# Minibinder variants against an Acinetobacter arsenite methyltransferase

The target is an arsenite methyltransferase from Acinetobacter, or possibly one domain of it.

Target sequence: MHKIIDIPSPINLQDSLHAIQWANEASVKRPYRQEFFAYYVSQILADFKQDIRILELGSGPGFFAYELLNAKPHIHYTAIDFSSAMHTLAQQRIATIPHSQTNFIIADFKQPHWYQILQAQRFDYVVIHQALHELRHKAHTDNFHQIIAQHVLHPDGDYFITDHLATPDGQMNNHELYMNKTEHILSLKQAQFKNIQIHLEIDGLCAFQARL

Starting minibinder, 69 residues: MIEPLYVFLRKVNDDTIVIVIRLRVRDDDGNDDYYTIYIVIKRRADDPDSFEIRIFIHYDAGGFLEITL

Modelled complex:
Amino acid sequence: MHKIIDIPSPINLQDSLHAIQWANEASVKRPYRQEFFAYYVSQILADFKQDIRILELGSGPGFFAYELLNAKPHIHYTAIDFSSAMHTLAQQRIATIPHSQTNFIIADFKQPHWYQILQAQRFDYVVIHQALHELRHKAHTDNFHQIIAQHVLHPDGDYFITDHLATPDGQMNNHELYMNKTEHILSLKQAQFKNIQIHLEIDGLCAFQARL
Amino acid sequence: MIEPLYVFLRKVNDDTIVIVIRLRVRDDDGNDDYYTIYIVIKRRADDPDSFEIRIFIHYDAGGFLEITL
């Protein structure tokens, strides 16, 4: 039996200096971030329901939260990240947005029961942007998507998954960590997502939109 | 000077589309301001021959304007 060996993270994002450095470099290293956030925000703004609940997994220093809450401040935004340093940066970034309804939760979504801290709450939108590979091995992805489908996403909700596609060469060449497009789709299908679409793909960064 | 950075159109569902426009506005001193305009066009449930149009303007430095037509 092949043993699954997780790929170590190259940076300690629980350290405040490393978290600040990561946030400062993100605009240079992640040049399409704003366009992906605008895509998610556009889908959410089109939803006229009251009391919309959004969960972001791997929320980092709050770049998506900033875009979202400025555009629609009355939604309920929940962020999960294992790094308290990242949550501190995120709270600072959104501090000036009036009337925001936010919940910042320290949890590690690699842990098998991480979702229990949500207390059976379901979300209208679940977003994981450039954080799926933080499962540290693609073999964990099937179970992760099953958890989202079974315990986290509202049955009528939208699940947005964005990460870099595996490449034969370059930065995304670790095919134990990154998945190609087909692998992403198959992983979502085995979790019983029936409607899987790609609406935005830029320079190897691909956003999947999935519905049960 | 107004420069478009990107535009996209996406279907949300059978009755709703969105248009997103990203702009850079450069003043005479060379300062850049960035805006994102979201246009939501939704067929009215009570009159399917008509549309509700909502326009959201987000300013990167902070600020938000909503217009409903």

The site is mostly helical. The binder's strands lie across target residues Gln34 to Ala46, the loop residue Phe48 and a second helical stretch around Asn70, with target His199 at one edge. All structures and outcomes are computed rather than measured, and changes in binding reflect how a structure predictor rates each interface. Each variant is made from the incumbent, the best design so far, and compared with it.

## Arg22→Val

Binder Arg22, on strand 2, rests against target Gln34 and hydrogen-bonds to it. Valine brings a large predicted loss and is dropped. The variant cannot be placed reliably on the target, so one can only infer that arginine's reach and polar tip matter.

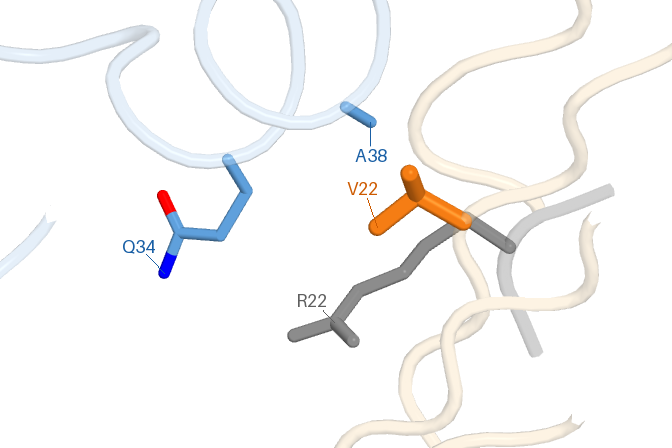
Arg22→Val near target Gln34 and Ala38, with the old side chain gray, the new one orange and target residues blue. In every panel, a dashed line is a polar contact in that particular model; the text counts only contacts that most of the models share.

## Val20→Thr

Binder Val20, also on strand 2, only grazes target Ala38 and Ser42. The threonine variant is expected to be a much weaker binder, and valine stays. No dependable binding arrangement emerges. Such light contacts do not explain the result, though a hydroxyl may be costly to bury here.

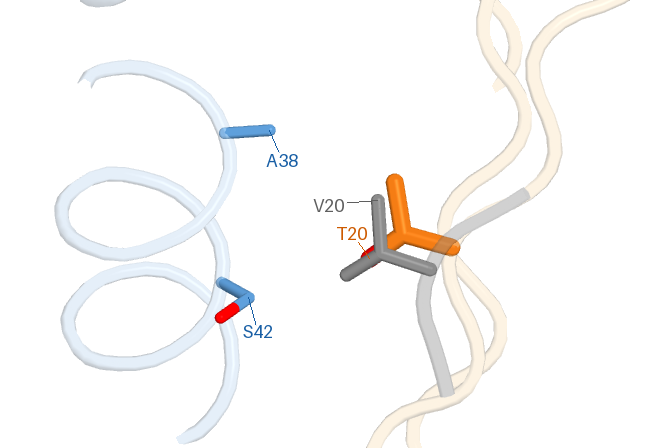
Val20→Thr beside target Ala38 and Ser42.

## Tyr38→Asn and Val40→Met

On binder strand 3, Tyr38 covers target Ala38, Val41, Ser42 and Leu45, while Val40 meets target Leu45, Ala46 and Phe48. Together the mutations give a predicted loss and are set aside. The binder sits differently: Asn38 hydrogen-bonds to the target Leu45 backbone and touches Phe48, and Met40 contacts target Ala46 and Phe48. Losing the ring's broad coverage may be responsible, but neither mutation is tested alone.

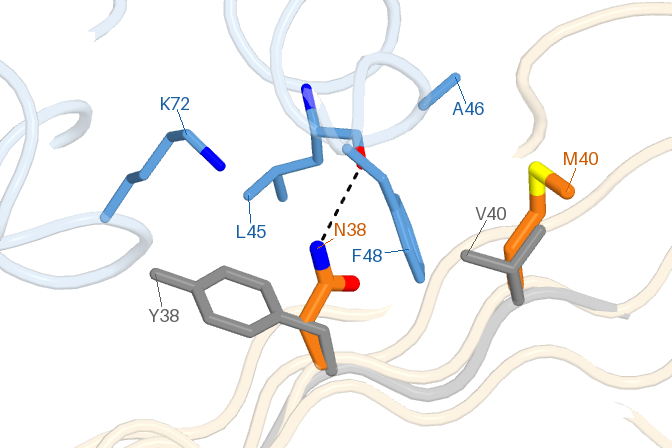
Tyr38→Asn and Val40→Met near target Leu45, Ala46, Phe48 and Lys72, with the old binder laid onto the new pose.

## Arg54→Trp

Binder Arg54, on strand 4, lies against target Phe48. A large predicted loss follows, leaving the incumbent unchanged. Tryptophan still touches Phe48, but binder Arg22 and Thr36 lose their hydrogen bonds to target Gln34, and binder Val40 leaves target Leu45. The rigid ring may nudge the whole sheet out of place.

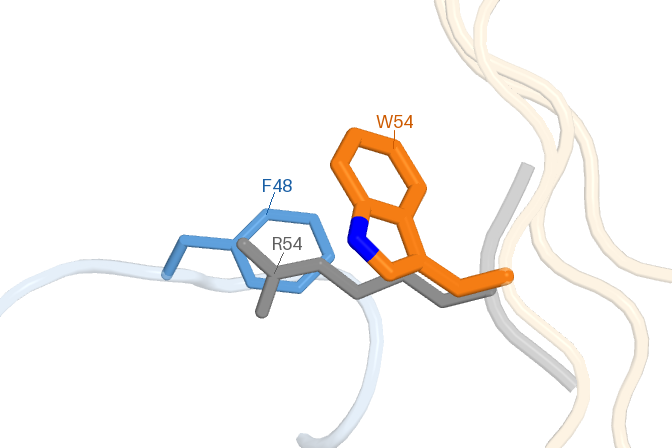
Arg54→Trp beside target Phe48.

## His58→Ser

Binder His58, on strand 4, leans on target Asn70. Serine yields a predicted gain, and this variant becomes the incumbent. Ser58 hydrogen-bonds to target Asn70 and touches Ala71, while the backbones of binder Tyr59 and Gly63 also bond to Asn70. Replacing histidine probably lets this turn satisfy the asparagine, whose amide can both donate and accept hydrogen bonds.

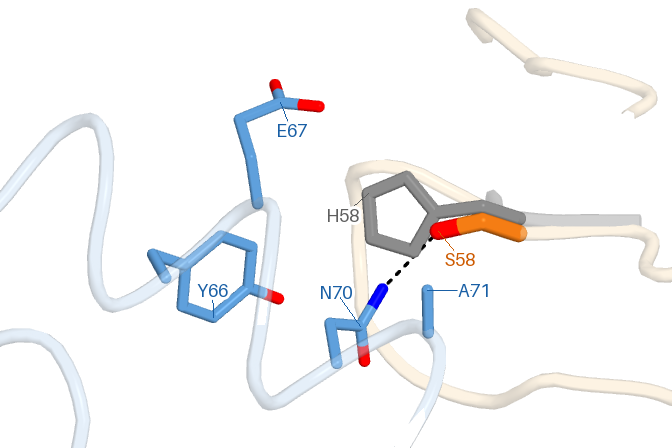
His58→Ser among target Tyr66, Glu67, Asn70 and Ala71.

## Lys42→Asp

Binder Lys42, on strand 3, hydrogen-bonds to the target Ala46 backbone and lies along Phe48. With aspartate, the design is expected to bind more weakly, so lysine remains. Asp42 keeps the Phe48 contact but loses the bond, probably because a short carboxylate cannot donate to a backbone carbonyl.

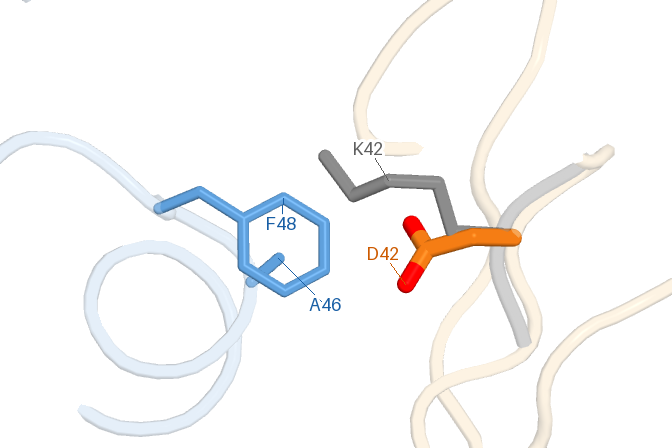
Lys42→Asp near target Ala46 and Phe48.

## Tyr6→Phe

On strand 1, binder Tyr6 hydrogen-bonds to target Gln34 and touches Glu35. Predicted binding is about the same with phenylalanine, and the incumbent stands. The new ring contacts target Gln34, Glu35 and Ala38. Wider packing may offset the hydrogen bonds to Gln34 lost here and at binder Thr36.

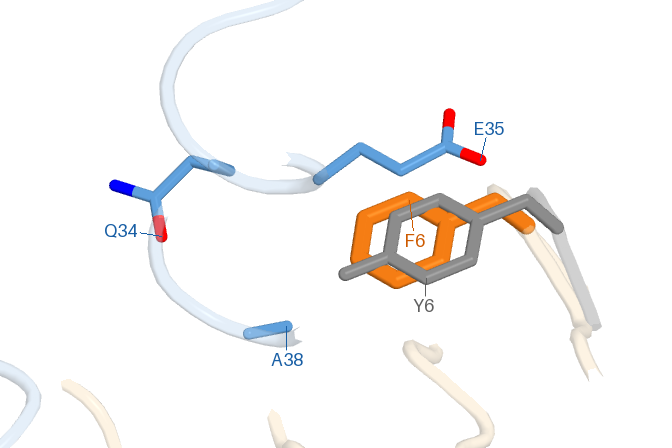
Tyr6→Phe beside target Gln34, Glu35 and Ala38.

## Lys42→Ala and Glu52→Asp

Binder Lys42 bonds to the target Ala46 backbone, and both it and binder Glu52, on strand 4, touch target Phe48. Shortening the pair produces a predicted loss, and neither mutation is kept. Neither new residue holds steady contact with the target. This suggests that reaching the Phe48 loop takes long side chains, although the two effects cannot be separated.

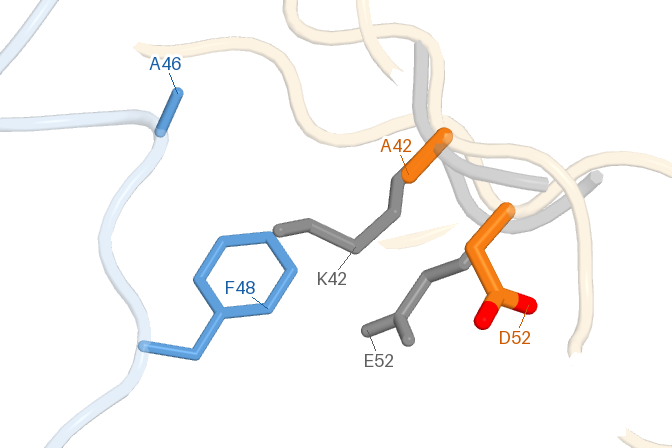
Lys42→Ala and Glu52→Asp near target Ala46 and Phe48.

## Arg10→Phe and Phe64→Asn

Binder Arg10, on strand 1, hydrogen-bonds to the target His199 backbone, and binder Phe64, on strand 5, touches target Pro73. The double variant is expected to be a stronger binder, and both mutations join Ser58 in the incumbent. Phe10 settles against target Ala38 and Tyr39, while Asn64 keeps the Pro73 contact. Binder Val12 gains contact with target Gln43, though binder Tyr6 loses its bond to target Gln34. Aromatic packing on the helix is a plausible cause, but either mutation could contribute.

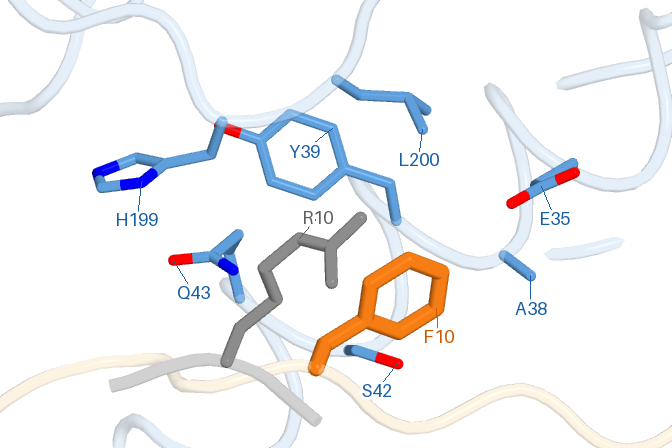
Arg10→Phe among target Glu35, Ala38, Tyr39, Ser42, Gln43, His199 and Leu200.

## Phe56→Tyr

Binder Phe56, on strand 4, sits against target Leu45. Tyrosine leaves predicted binding essentially unchanged and is not adopted. It makes the same contact, suggesting that the ring does the work and the hydroxyl adds little.

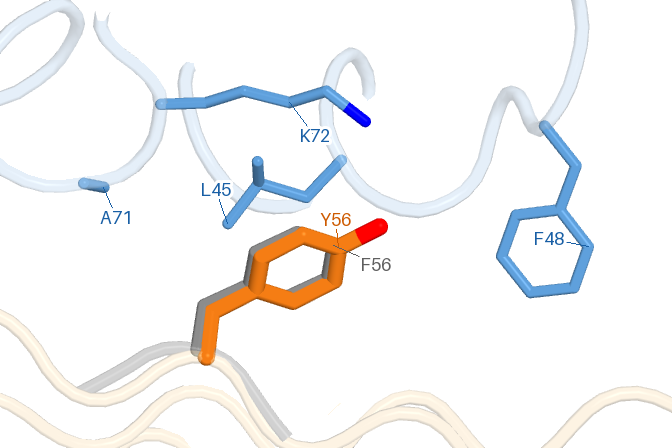
Phe56→Tyr near target Leu45, Phe48, Ala71 and Lys72.

## Ser58→Tyr

In the current incumbent, binder Ser58 rests against target Asn70. The prediction for tyrosine is about level, so serine stays. Tyr58 hydrogen-bonds to target Glu67 and contacts Asn70 and Ala71, while binder Tyr59 loses its backbone bond to Asn70. These changes may cancel. Since a large residue does about as well, small size alone is unlikely to explain serine's advantage over histidine.

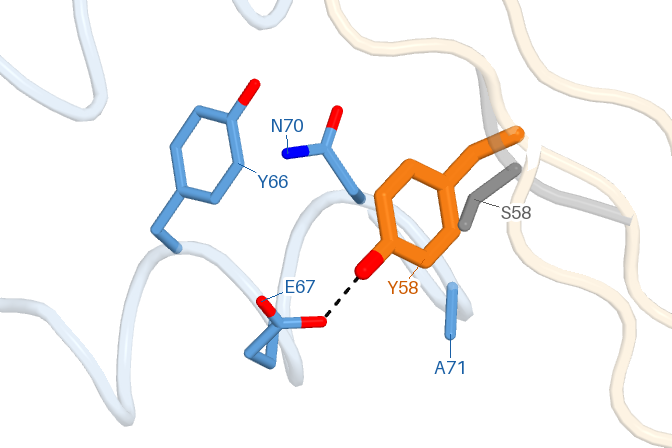
Ser58→Tyr among target Tyr66, Glu67, Asn70 and Ala71.

## Phe10→Leu and Tyr38→Arg

Binder Phe10 contacts target Ala38 and Tyr39, and binder Tyr38 spans target Ala38, Val41, Leu45 and Ala71. The predicted loss is large, and both rings are retained. Leu10 only brushes the helix. Arg38 still meets target Val41 and Leu45 and forms a salt bridge with Glu67. That bridge apparently cannot make up for thinner packing and a charge beside nonpolar residues, though each mutation's share is unknown.

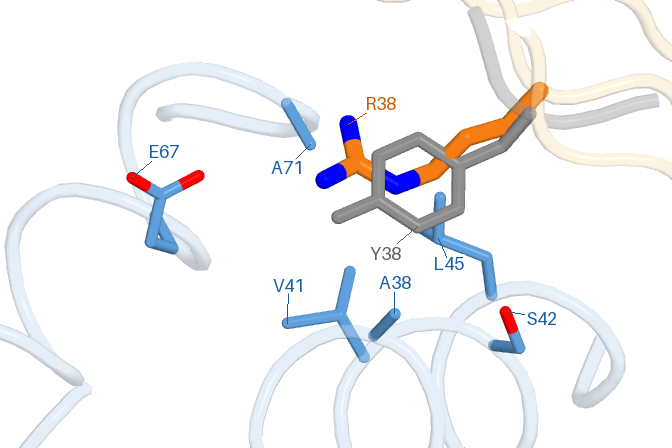
Tyr38→Arg among target Ala38, Val41, Ser42, Leu45, Glu67 and Ala71.

## Val40→Gly

Binder Val40 nestles among target Leu45, Ala46 and Phe48. Glycine is expected to make a much weaker binder and is discarded. Gly40 has no consistent target contact, and binder Lys42 loses its bond to the target Ala46 backbone. Removing the side chain probably leaves a hydrophobic gap and may also loosen the strand.

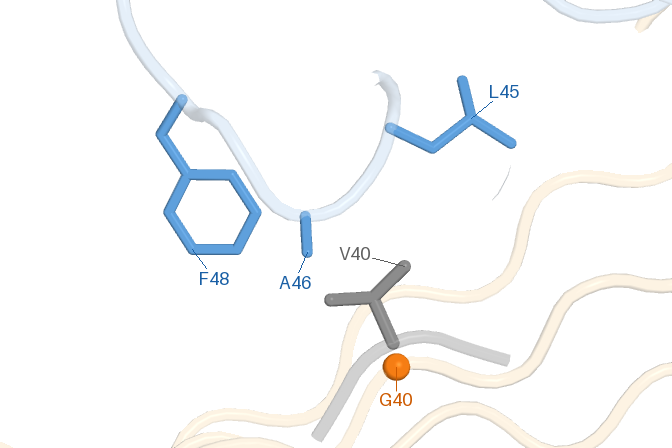
Val40→Gly beside target Leu45, Ala46 and Phe48.

## Val12→Met

On strand 1, binder Val12 touches target Gln43 and Ala46. Methionine gives a predicted gain and enters the incumbent. It contacts the same two residues, but the rest of the strand adjusts. Binder Tyr6 regains its bond to target Gln34 and binder Phe8 reaches target Leu200, while several contacts with target Ala38 disappear. The longer, flexible side chain may let the strand seat more favorably.

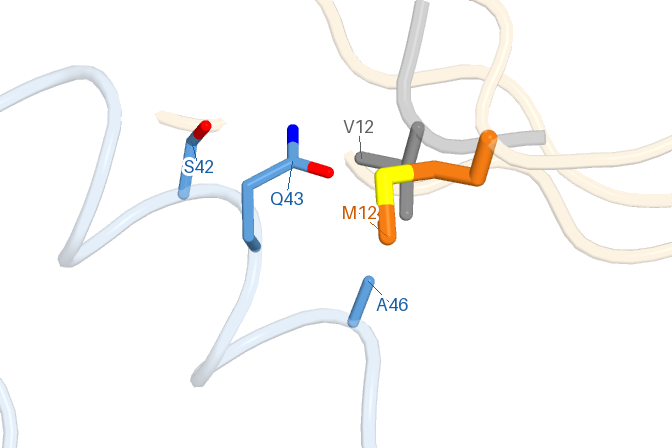
Val12→Met near target Ser42, Gln43 and Ala46.

## Arg54→Lys

Binder Arg54 still lies against target Phe48. Lysine results in a predicted loss, so arginine is kept. The charge and the Phe48 contact both persist, so the contacts do not explain the difference. Given that tryptophan also fares poorly, the position may favor arginine's flat, charged group on a flexible stem.

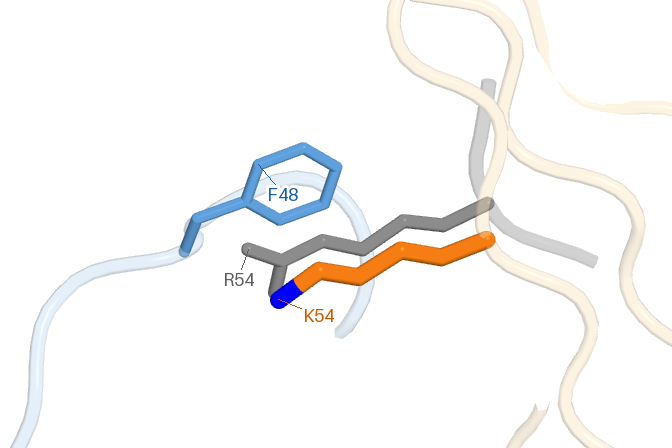
Arg54→Lys beside target Phe48.

## The final design and what the target wants

The best design carries His58→Ser, Arg10→Phe, Phe64→Asn and Val12→Met, and is expected to be a much stronger binder than the start. Its interface is modelled with confidence.

Final sequence: MIEPLYVFLFKMNDDTIVIVIRLRVRDDDGNDDYYTIYIVIKRRADDPDSFEIRIFISYDAGGNLEITL

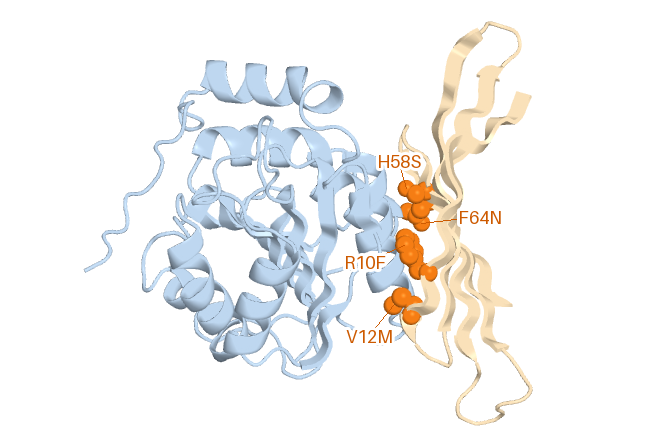
The final complex, with the target pale blue, the binder pale orange and side chains that differ from the start as orange spheres.

The predictions favor a sheet that lays nonpolar side chains along the target helix from Ala38 to Ala46. On the binder, that means valines at 20 and 40, methionine at 12 and probably aromatic rings at 10 and 38, which are tested only in paired mutations. Positions 6 and 56 accept either phenylalanine or tyrosine.

Around this core, they favor polar residues with suitable reach: binder Arg22 at target Gln34, and binder Lys42 and Arg54 around target Phe48, with the lysine bonding to the target Ala46 backbone. Near target Asn70, binder position 58 does comparably well with serine or tyrosine, both able to hydrogen-bond through a hydroxyl.

They disfavor polar or missing side chains in the core, shortened residues facing the target's Phe48 loop, valine at binder position 22, and tryptophan or lysine at 54.